# Nanobody design against a flavin reductase-like domain-containing protein

The target was a flavin reductase-like domain-containing protein.

Target sequence: MFQSLGAKTFILPTPVFLVGTYDHTGRPNIMTAAWGGICASQPPSIAVSIRKSRWTYNAILERKSFTINIPSRKLAAQSDFAGMHSGRDTDKFTALNLTPVPAEHVDAPGIAECPVIVELTLSHTLELGSHTQFIGEIMDVKVDSACMREDGLPDPALIDPLLFAPLVQEYWAISQFEARAFSAGHALTHSAVLG

Starting nanobody (VHH), numbered sequentially along the chain: DVQLVESGGGLVHPGGSLRLSCAASGRTSDTYYMGWFRQAPGKDREFVAAIRLRFGFTYYADSVQGRFTISRDNDKNSVYLQMNSLKPEDTAVYYCAAIPEGRYPSSPSYADYWGRGTQVTVSS

Predicted starting complex, target first:
Amino acid sequence: MFQSLGAKTFILPTPVFLVGTYDHTGRPNIMTAAWGGICASQPPSIAVSIRKSRWTYNAILERKSFTINIPSRKLAAQSDFAGMHSGRDTDKFTALNLTPVPAEHVDAPGIAECPVIVELTLSHTLELGSHTQFIGEIMDVKVDSACMREDGLPDPALIDPLLFAPLVQEYWAISQFEARAFSAGHALTHSAVLG
Amino acid sequence: DVQLVESGGGLVHPGGSLRLSCAASGRTSDTYYMGWFRQAPGKDREFVAAIRLRFGFTYYADSVQGRFTISRDNDKNSVYLQMNSLKPEDTAVYYCAAIPEGRYPSSPSYADYWGRGTQVTVSS
Repeated sequence: MFQSLGAKTFILPTPVFLVGTYDHTGRPNIMTAAWGGICASQPPSIAVSIRKSRWTYNAILERKSFTINIPSRKLAAQSDFAGMHSGRDTDKFTALNLTPVPAEHVDAPGIAECPVIVELTLSHTLELGSHTQFIGEIMDVKVDSACMREDGLPDPALIDPLLFAPLVQEYWAISQFEARAFSAGHALTHSAVLG
Repeated sequence: DVQLVESGGGLVHPGGSLRLSCAASGRTSDTYYMGWFRQAPGKDREFVAAIRLRFGFTYYADSVQGRFTISRDNDKNSVYLQMNSLKPEDTAVYYCAAIPEGRYPSSPSYADYWGRGTQVTVSS
């Protein structure tokens, strides 16, 4: 039996993005956003939705540049703080003891303590009422070398990304490897043949 | 070993213009911001403008936005500050600074190198 929750913003999991921007003085800022994800492969693109009231909203429009930084679980408190406070009134890098790293391809700061830094150029905007969705073209993806496998691919377990659960307002972490994609379904093909 | 040498300061009437230059000698990396800070008597050094040498991105203090323009000439290892619509409040010693990338370009505490400064005076 299903219970209806009504029209709520509820899916699981959502990412936790720490959005990095510079203002016009070169001052770095961080803002937490959970309403986003990969939205296109060609060109490679990420969408992130941000309220117009946020300092980061204007920074993205002015500079056309931002980063998306993927925090590990150990940055949950910092991620929560960055989502609750305005960059207008607070230098969040200093307040959270985080280290800004200039991006190589865009005019925005990455966060040295995050295992993944994505560098983005603004390509599109879409007005969605309470939020504006920013579409960024991915110019580069950087992964902390300590989070790389020996085969040269990033290791999700070492990255240990922070996750968000909307509605219940909780942060979660990943559990464990489950199966290889584009492969696990083959076991069911064999079962169907025997059945 | 890098030395920064400012020039172009002077006395100007309100509403006038000056162009400051900063020439770098010695080996510098293009992985620096170069920029300008200023200090009025009895006050702390404050940020004016900076340019990211590798990409040409520019940054300005609120008080000078729209009036000052920073530019670079990488072939001459020089940066320039065009100062228009000058006000008495702009009176200060102007210092050139070099700040490594990876640091906050508008904070004087991160500068690796400073010039000696050049006086700008705006008065009737």

All structures and binding outcomes described here come from computation, and none was measured.

## 1. Candidate R52W

The replacement R52W, in CDR2 of the binder, was predicted to weaken binding relative to the starting design. It exchanged a flexible, positively charged side chain for a bulky aromatic one. Neither the starting design nor the candidate could be placed reliably on the target, so the result could not be traced to a contact. The starting design was kept.

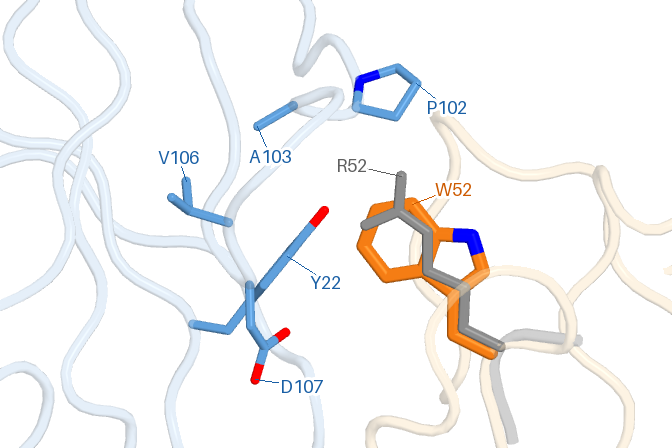
R52W near target Y22, P102, A103, V106 and D107, with the old side chain in gray, the new one in orange and target residues in blue. Throughout, dashed lines are the polar contacts of just the one model drawn; the text counts only contacts that most of the models share.

## 2. Candidate R52F

Predicted binding was also weaker with R52F, and the replacement was dropped. The binding geometry was again uncertain before and after the change. Because both aromatic residues fared worse than arginine, the position may have needed arginine's charge, flexibility or hydrogen-bonding reach more than added hydrophobic surface.

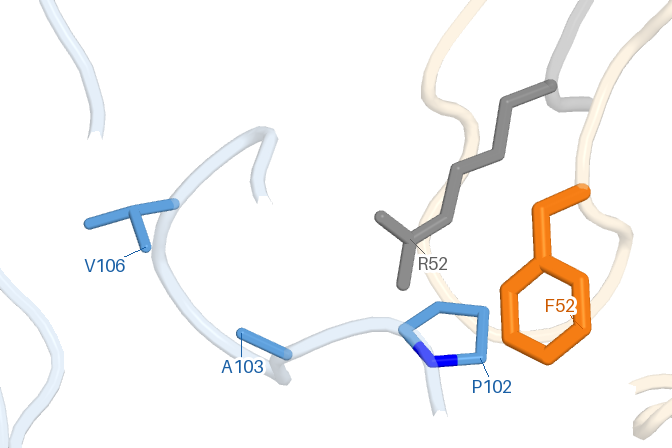
R52F with target P102, A103 and V106.

## 3. Candidate Y33I

In CDR1, Y33I was predicted to be neutral. Isoleucine removed the aromatic ring and hydroxyl while keeping a hydrophobic side chain. With no dependable model of either complex, it was unclear whether this position met the target at all. Y33 was retained.

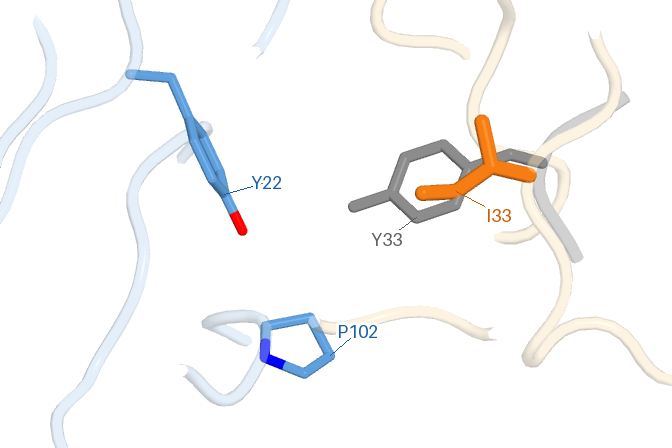
Y33I alongside target Y22 and P102.

## 4. Candidate Y59P

Y59P, at the end of CDR2, was predicted to be deleterious. Proline removes the phenolic side chain and the backbone NH, and it restricts the shape of the chain. Any of these could have mattered, but the binder's placement remained unresolved in both versions. The starting design stayed the best design so far.

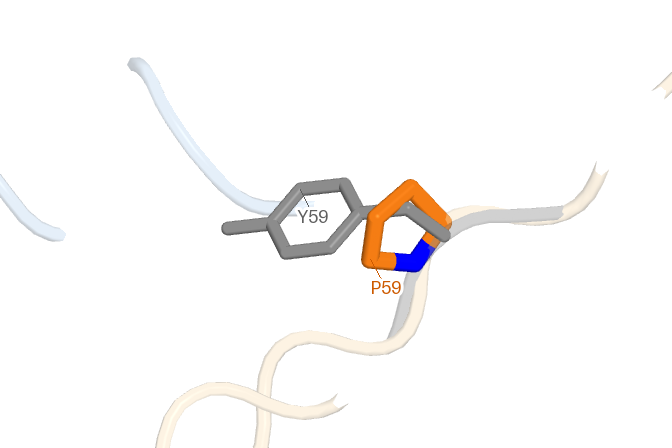
Y59P, with the old binder laid onto the new pose and no target residue near enough to be drawn.

## 5. Candidate E101Y

The CDR3 replacement E101Y was predicted to weaken binding and was not adopted. It traded a negative charge for a large, neutral ring. Neither version settled into a well-defined position on the target, leaving no contacts to explain the difference.

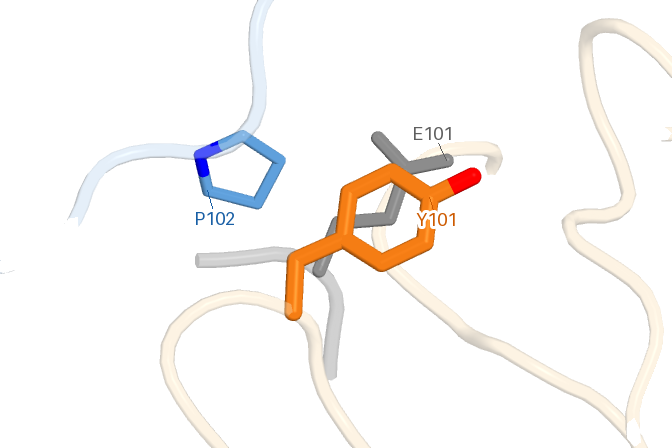
E101Y and target P102.

## 6. Candidate P100K

Predicted binding was stronger with P100K in CDR3. Unlike the starting design, this candidate had a well-defined position on the target, yet binder K100 made no persistent contact with it. The contacts of the new side chain therefore did not explain the gain. The effect may have been indirect, with removal of the rigid proline allowing CDR3 to take a more suitable shape, although the added charge could also have contributed. The candidate became the best design so far, and K100 was carried forward.

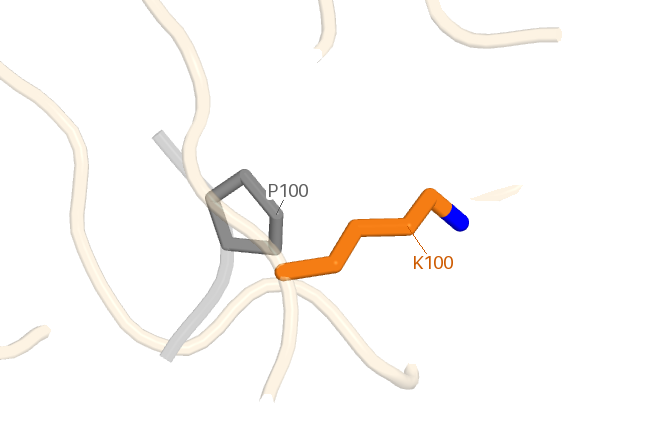
P100K, with no target residue close enough to be drawn.

## 7. Candidate R52H

Added to the P100K design, R52H was predicted to weaken binding greatly. Binder R52 had formed a hydrogen bond to the backbone of A103, in a target loop. With histidine, the complex could no longer be modelled reliably.

Arginine carries its hydrogen-bond donors at the end of a long, flexible chain, which suits it to reaching an exposed backbone carbonyl. Histidine, like the tryptophan and phenylalanine tried on the starting design, holds a rigid ring close to the backbone. An inability to make the same bond would fit all three results, although the earlier two lacked structural support. R52 was kept.

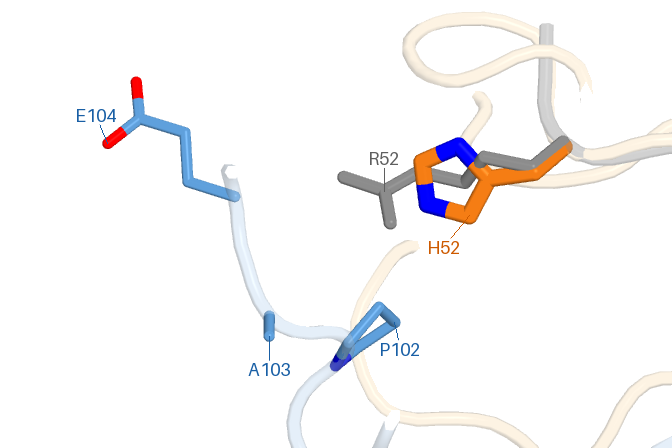
R52H near target P102, A103 and E104, with the variant laid onto the earlier design's pose.

## 8. Candidate P105N

P105N, in CDR3, was predicted to be strongly deleterious. Binder P105 had rested against G26, in a target strand, whereas the asparagine candidate had no clear binding geometry. Glycine has no side chain, so a neighbor can lie directly against the backbone there. A polar amide was probably a poor substitute for proline's compact, nonpolar surface in that close contact. The P100K design remained the best design so far.

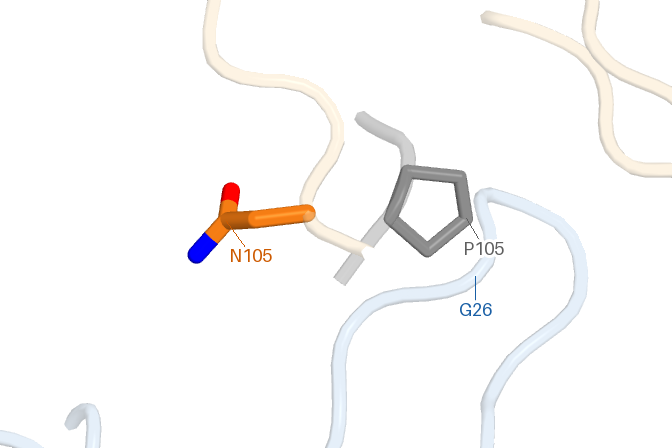
P105N beside target G26.

## 9. Candidate Y59E

Predicted binding was much weaker with Y59E. Binder Y59 had lain against target T25, G26, R63 and D107 and had formed a hydrogen bond to D107. After the replacement, the binder's position became uncertain.

Tyrosine suited this mixed surface by combining a broad ring with a hydroxyl able to donate to a carboxylate. Glutamate offered neither and would have brought a negative charge near target D107. Loss of the ring and hydroxyl could also account for the earlier proline result. Y59 was retained.

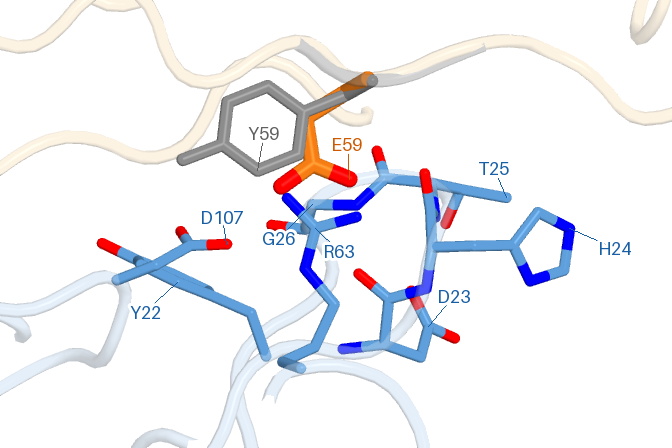
Y59E among target Y22, D23, H24, T25, G26, R63 and D107, with the variant laid onto the earlier design's pose.

## 10. Candidate F55L

The CDR2 replacement F55L was predicted to strengthen binding. Binder F55 had sat against target E104, while L55 only grazed target A103, E104 and H105. The neighboring binder residue R54 also changed its interaction, giving up a salt bridge with target E104 and gaining a hydrogen bond to that residue's backbone.

The gain thus came with lighter contact at the replaced position. The smaller leucine may have let CDR2 settle more comfortably along the target loop, with R54 holding the main chain instead of the flexible glutamate side chain. P100K+F55L became the best design so far.

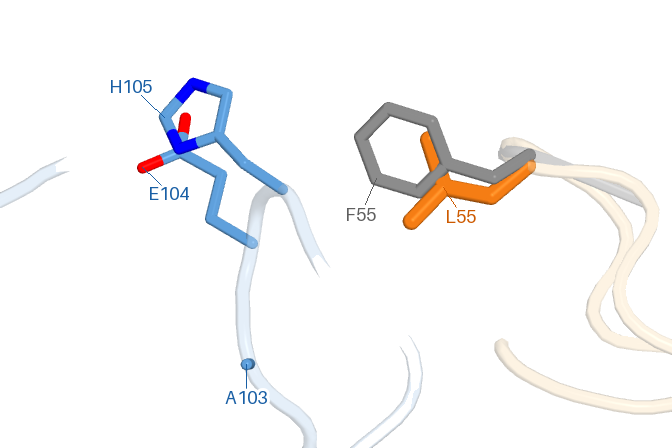
F55L next to target A103, E104 and H105.

## 11. Candidate G102D

In CDR3, G102D was predicted to be deleterious. Binder G102 had made only glancing contact with target P100, V101 and P102, and the new aspartate pressed against target P102. That firmer contact was a poor chemical match, since it put a carboxylate against a nonpolar ring with no hydrogen-bond donor to offer. The loop may also have depended on the backbone freedom of glycine. The replacement was discarded.

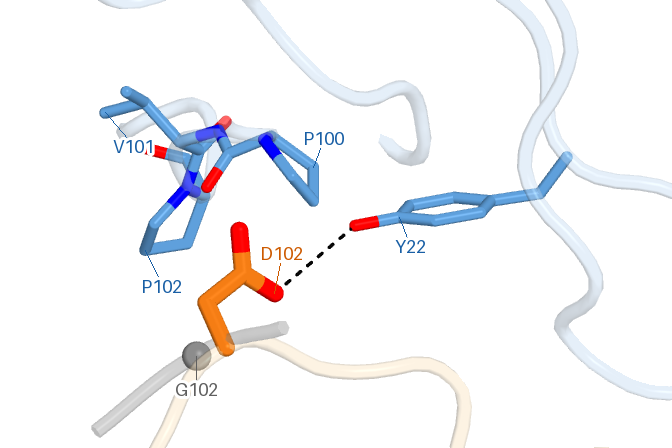
G102D with target Y22, P100, V101 and P102.

## 12. Candidate F57K

F57K, in CDR2, was predicted to weaken binding sharply. The ring of binder F57 had covered target V106 and D107, and the lysine candidate could not be positioned with confidence. A positive charge might in principle have paired with D107, but the result suggested that a flat, hydrophobic surface against V106 mattered more. F57 was kept.

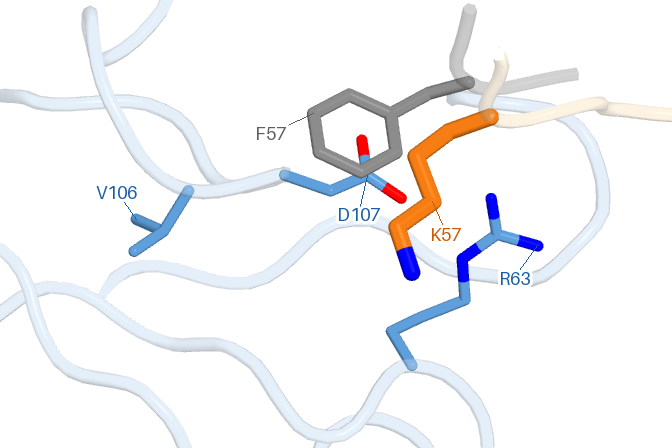
F57K near target R63, V106 and D107.

## 13. Candidate Y59R

Y59R was predicted to be strongly deleterious and was not carried forward. In the best design so far, binder Y59 was nestled among target H24, T25, G26, R63 and D107, still hydrogen-bonded to D107. With arginine, no dependable arrangement of the complex emerged.

Arginine could have complemented D107, but it would also have lain close to the like charge of target R63. Since proline, glutamate and arginine all lowered predicted binding, the site appeared to depend on the shape and hydroxyl of tyrosine, for which neither charge could compensate.

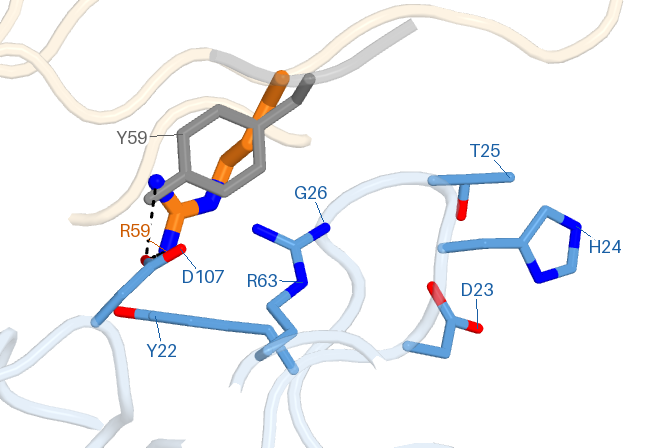
Y59R among target Y22, D23, H24, T25, G26, R63 and D107.

## 14. Candidate F57R

Predicted binding was far weaker with F57R. As with lysine, replacing the ring that lay over target V106 and D107 left the binder without a defined placement. The agreement between the two basic residues supported a need for hydrophobic contact here, and repulsion from nearby target R63 may have added to the penalty. The best design so far was still P100K+F55L.

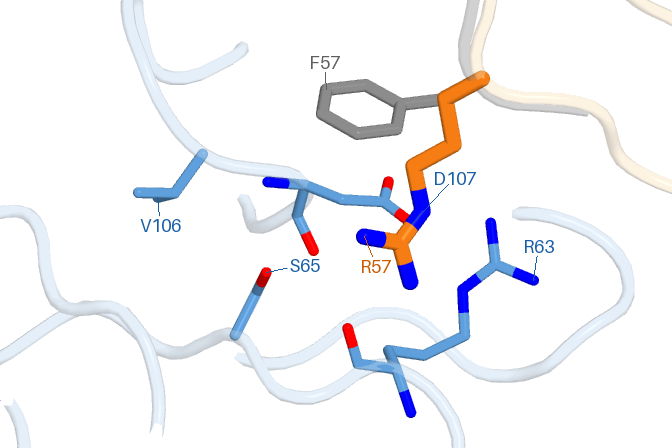
F57R near target R63, S65, V106 and D107, with the variant laid onto the earlier design's pose.

## 15. Candidate P105V

P105V was predicted to be highly beneficial. Binder V105 kept the contact with target G26 that proline had made, and the differences appeared elsewhere in CDR3. Binder R103 came to lie against target T99, and binder Y104 gained both close contact and a hydrogen bond with target D91. Binder S106 lost its hydrogen bond to the backbone of target T25.

Valine preserved a compact, nonpolar surface while lifting proline's backbone restriction, which may have let the preceding residues reach further across the target. Asparagine had also lifted that restriction but was predicted to bind much more weakly, so the side chain's character or shape probably mattered too. The replacement was adopted.

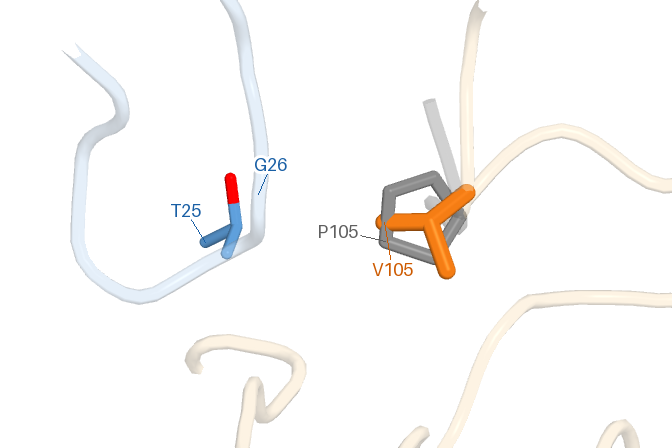
P105V beside target T25 and G26.

## Final design and interface requirements

The best design overall was P100K+F55L+P105V. Its predicted binding was much stronger than that of the starting design, and its interface was modelled with confidence.

Final sequence: DVQLVESGGGLVHPGGSLRLSCAASGRTSDTYYMGWFRQAPGKDREFVAAIRLRLGFTYYADSVQGRFTISRDNDKNSVYLQMNSLKPEDTAVYYCAAIKEGRYVSSPSYADYWGRGTQVTVSS

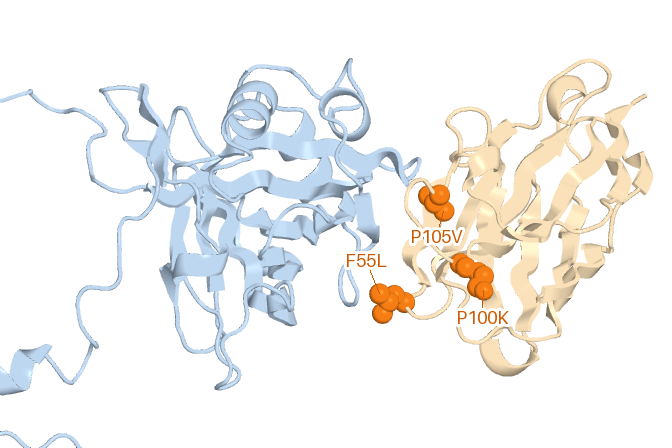
The final complex, with the target in pale blue, the binder in pale orange and side chains that differ from the start as orange spheres.

In the final model, CDR2 carried much of the interface. Binder R52 and R54 formed hydrogen bonds to the backbone of target A103 and E104, respectively. Binder F57 covered target V106 and D107, while Y59 lay against target H24, T25, G26, R63 and D107 and hydrogen-bonded to D107. In CDR3, binder R103 met target T99 and V105 met target G26. Between them, Y104 contacted target P28, D91 and P100 and hydrogen-bonded to D91 and T94.

Further contacts came from positions that were not varied. Binder Y32 rested on target P102, and the backbone of binder T58 hydrogen-bonded to target R63. In the framework, Y60 formed a backbone-to-backbone hydrogen bond with target H24, and D62 also hydrogen-bonded to H24.

The predictions favored a long hydrogen-bond donor, arginine, at binder position 52, a hydrophobic ring at 57, tyrosine at 59 and a compact nonpolar side chain, best of those tried valine, at 105. They also preferred leucine to phenylalanine at 55 and lysine to proline at 100, possibly through effects on loop fit. They disfavored rings at 52, positive charge at 57, either charge or proline at 59, tyrosine at 101, aspartate in place of glycine at 102 and asparagine at 105.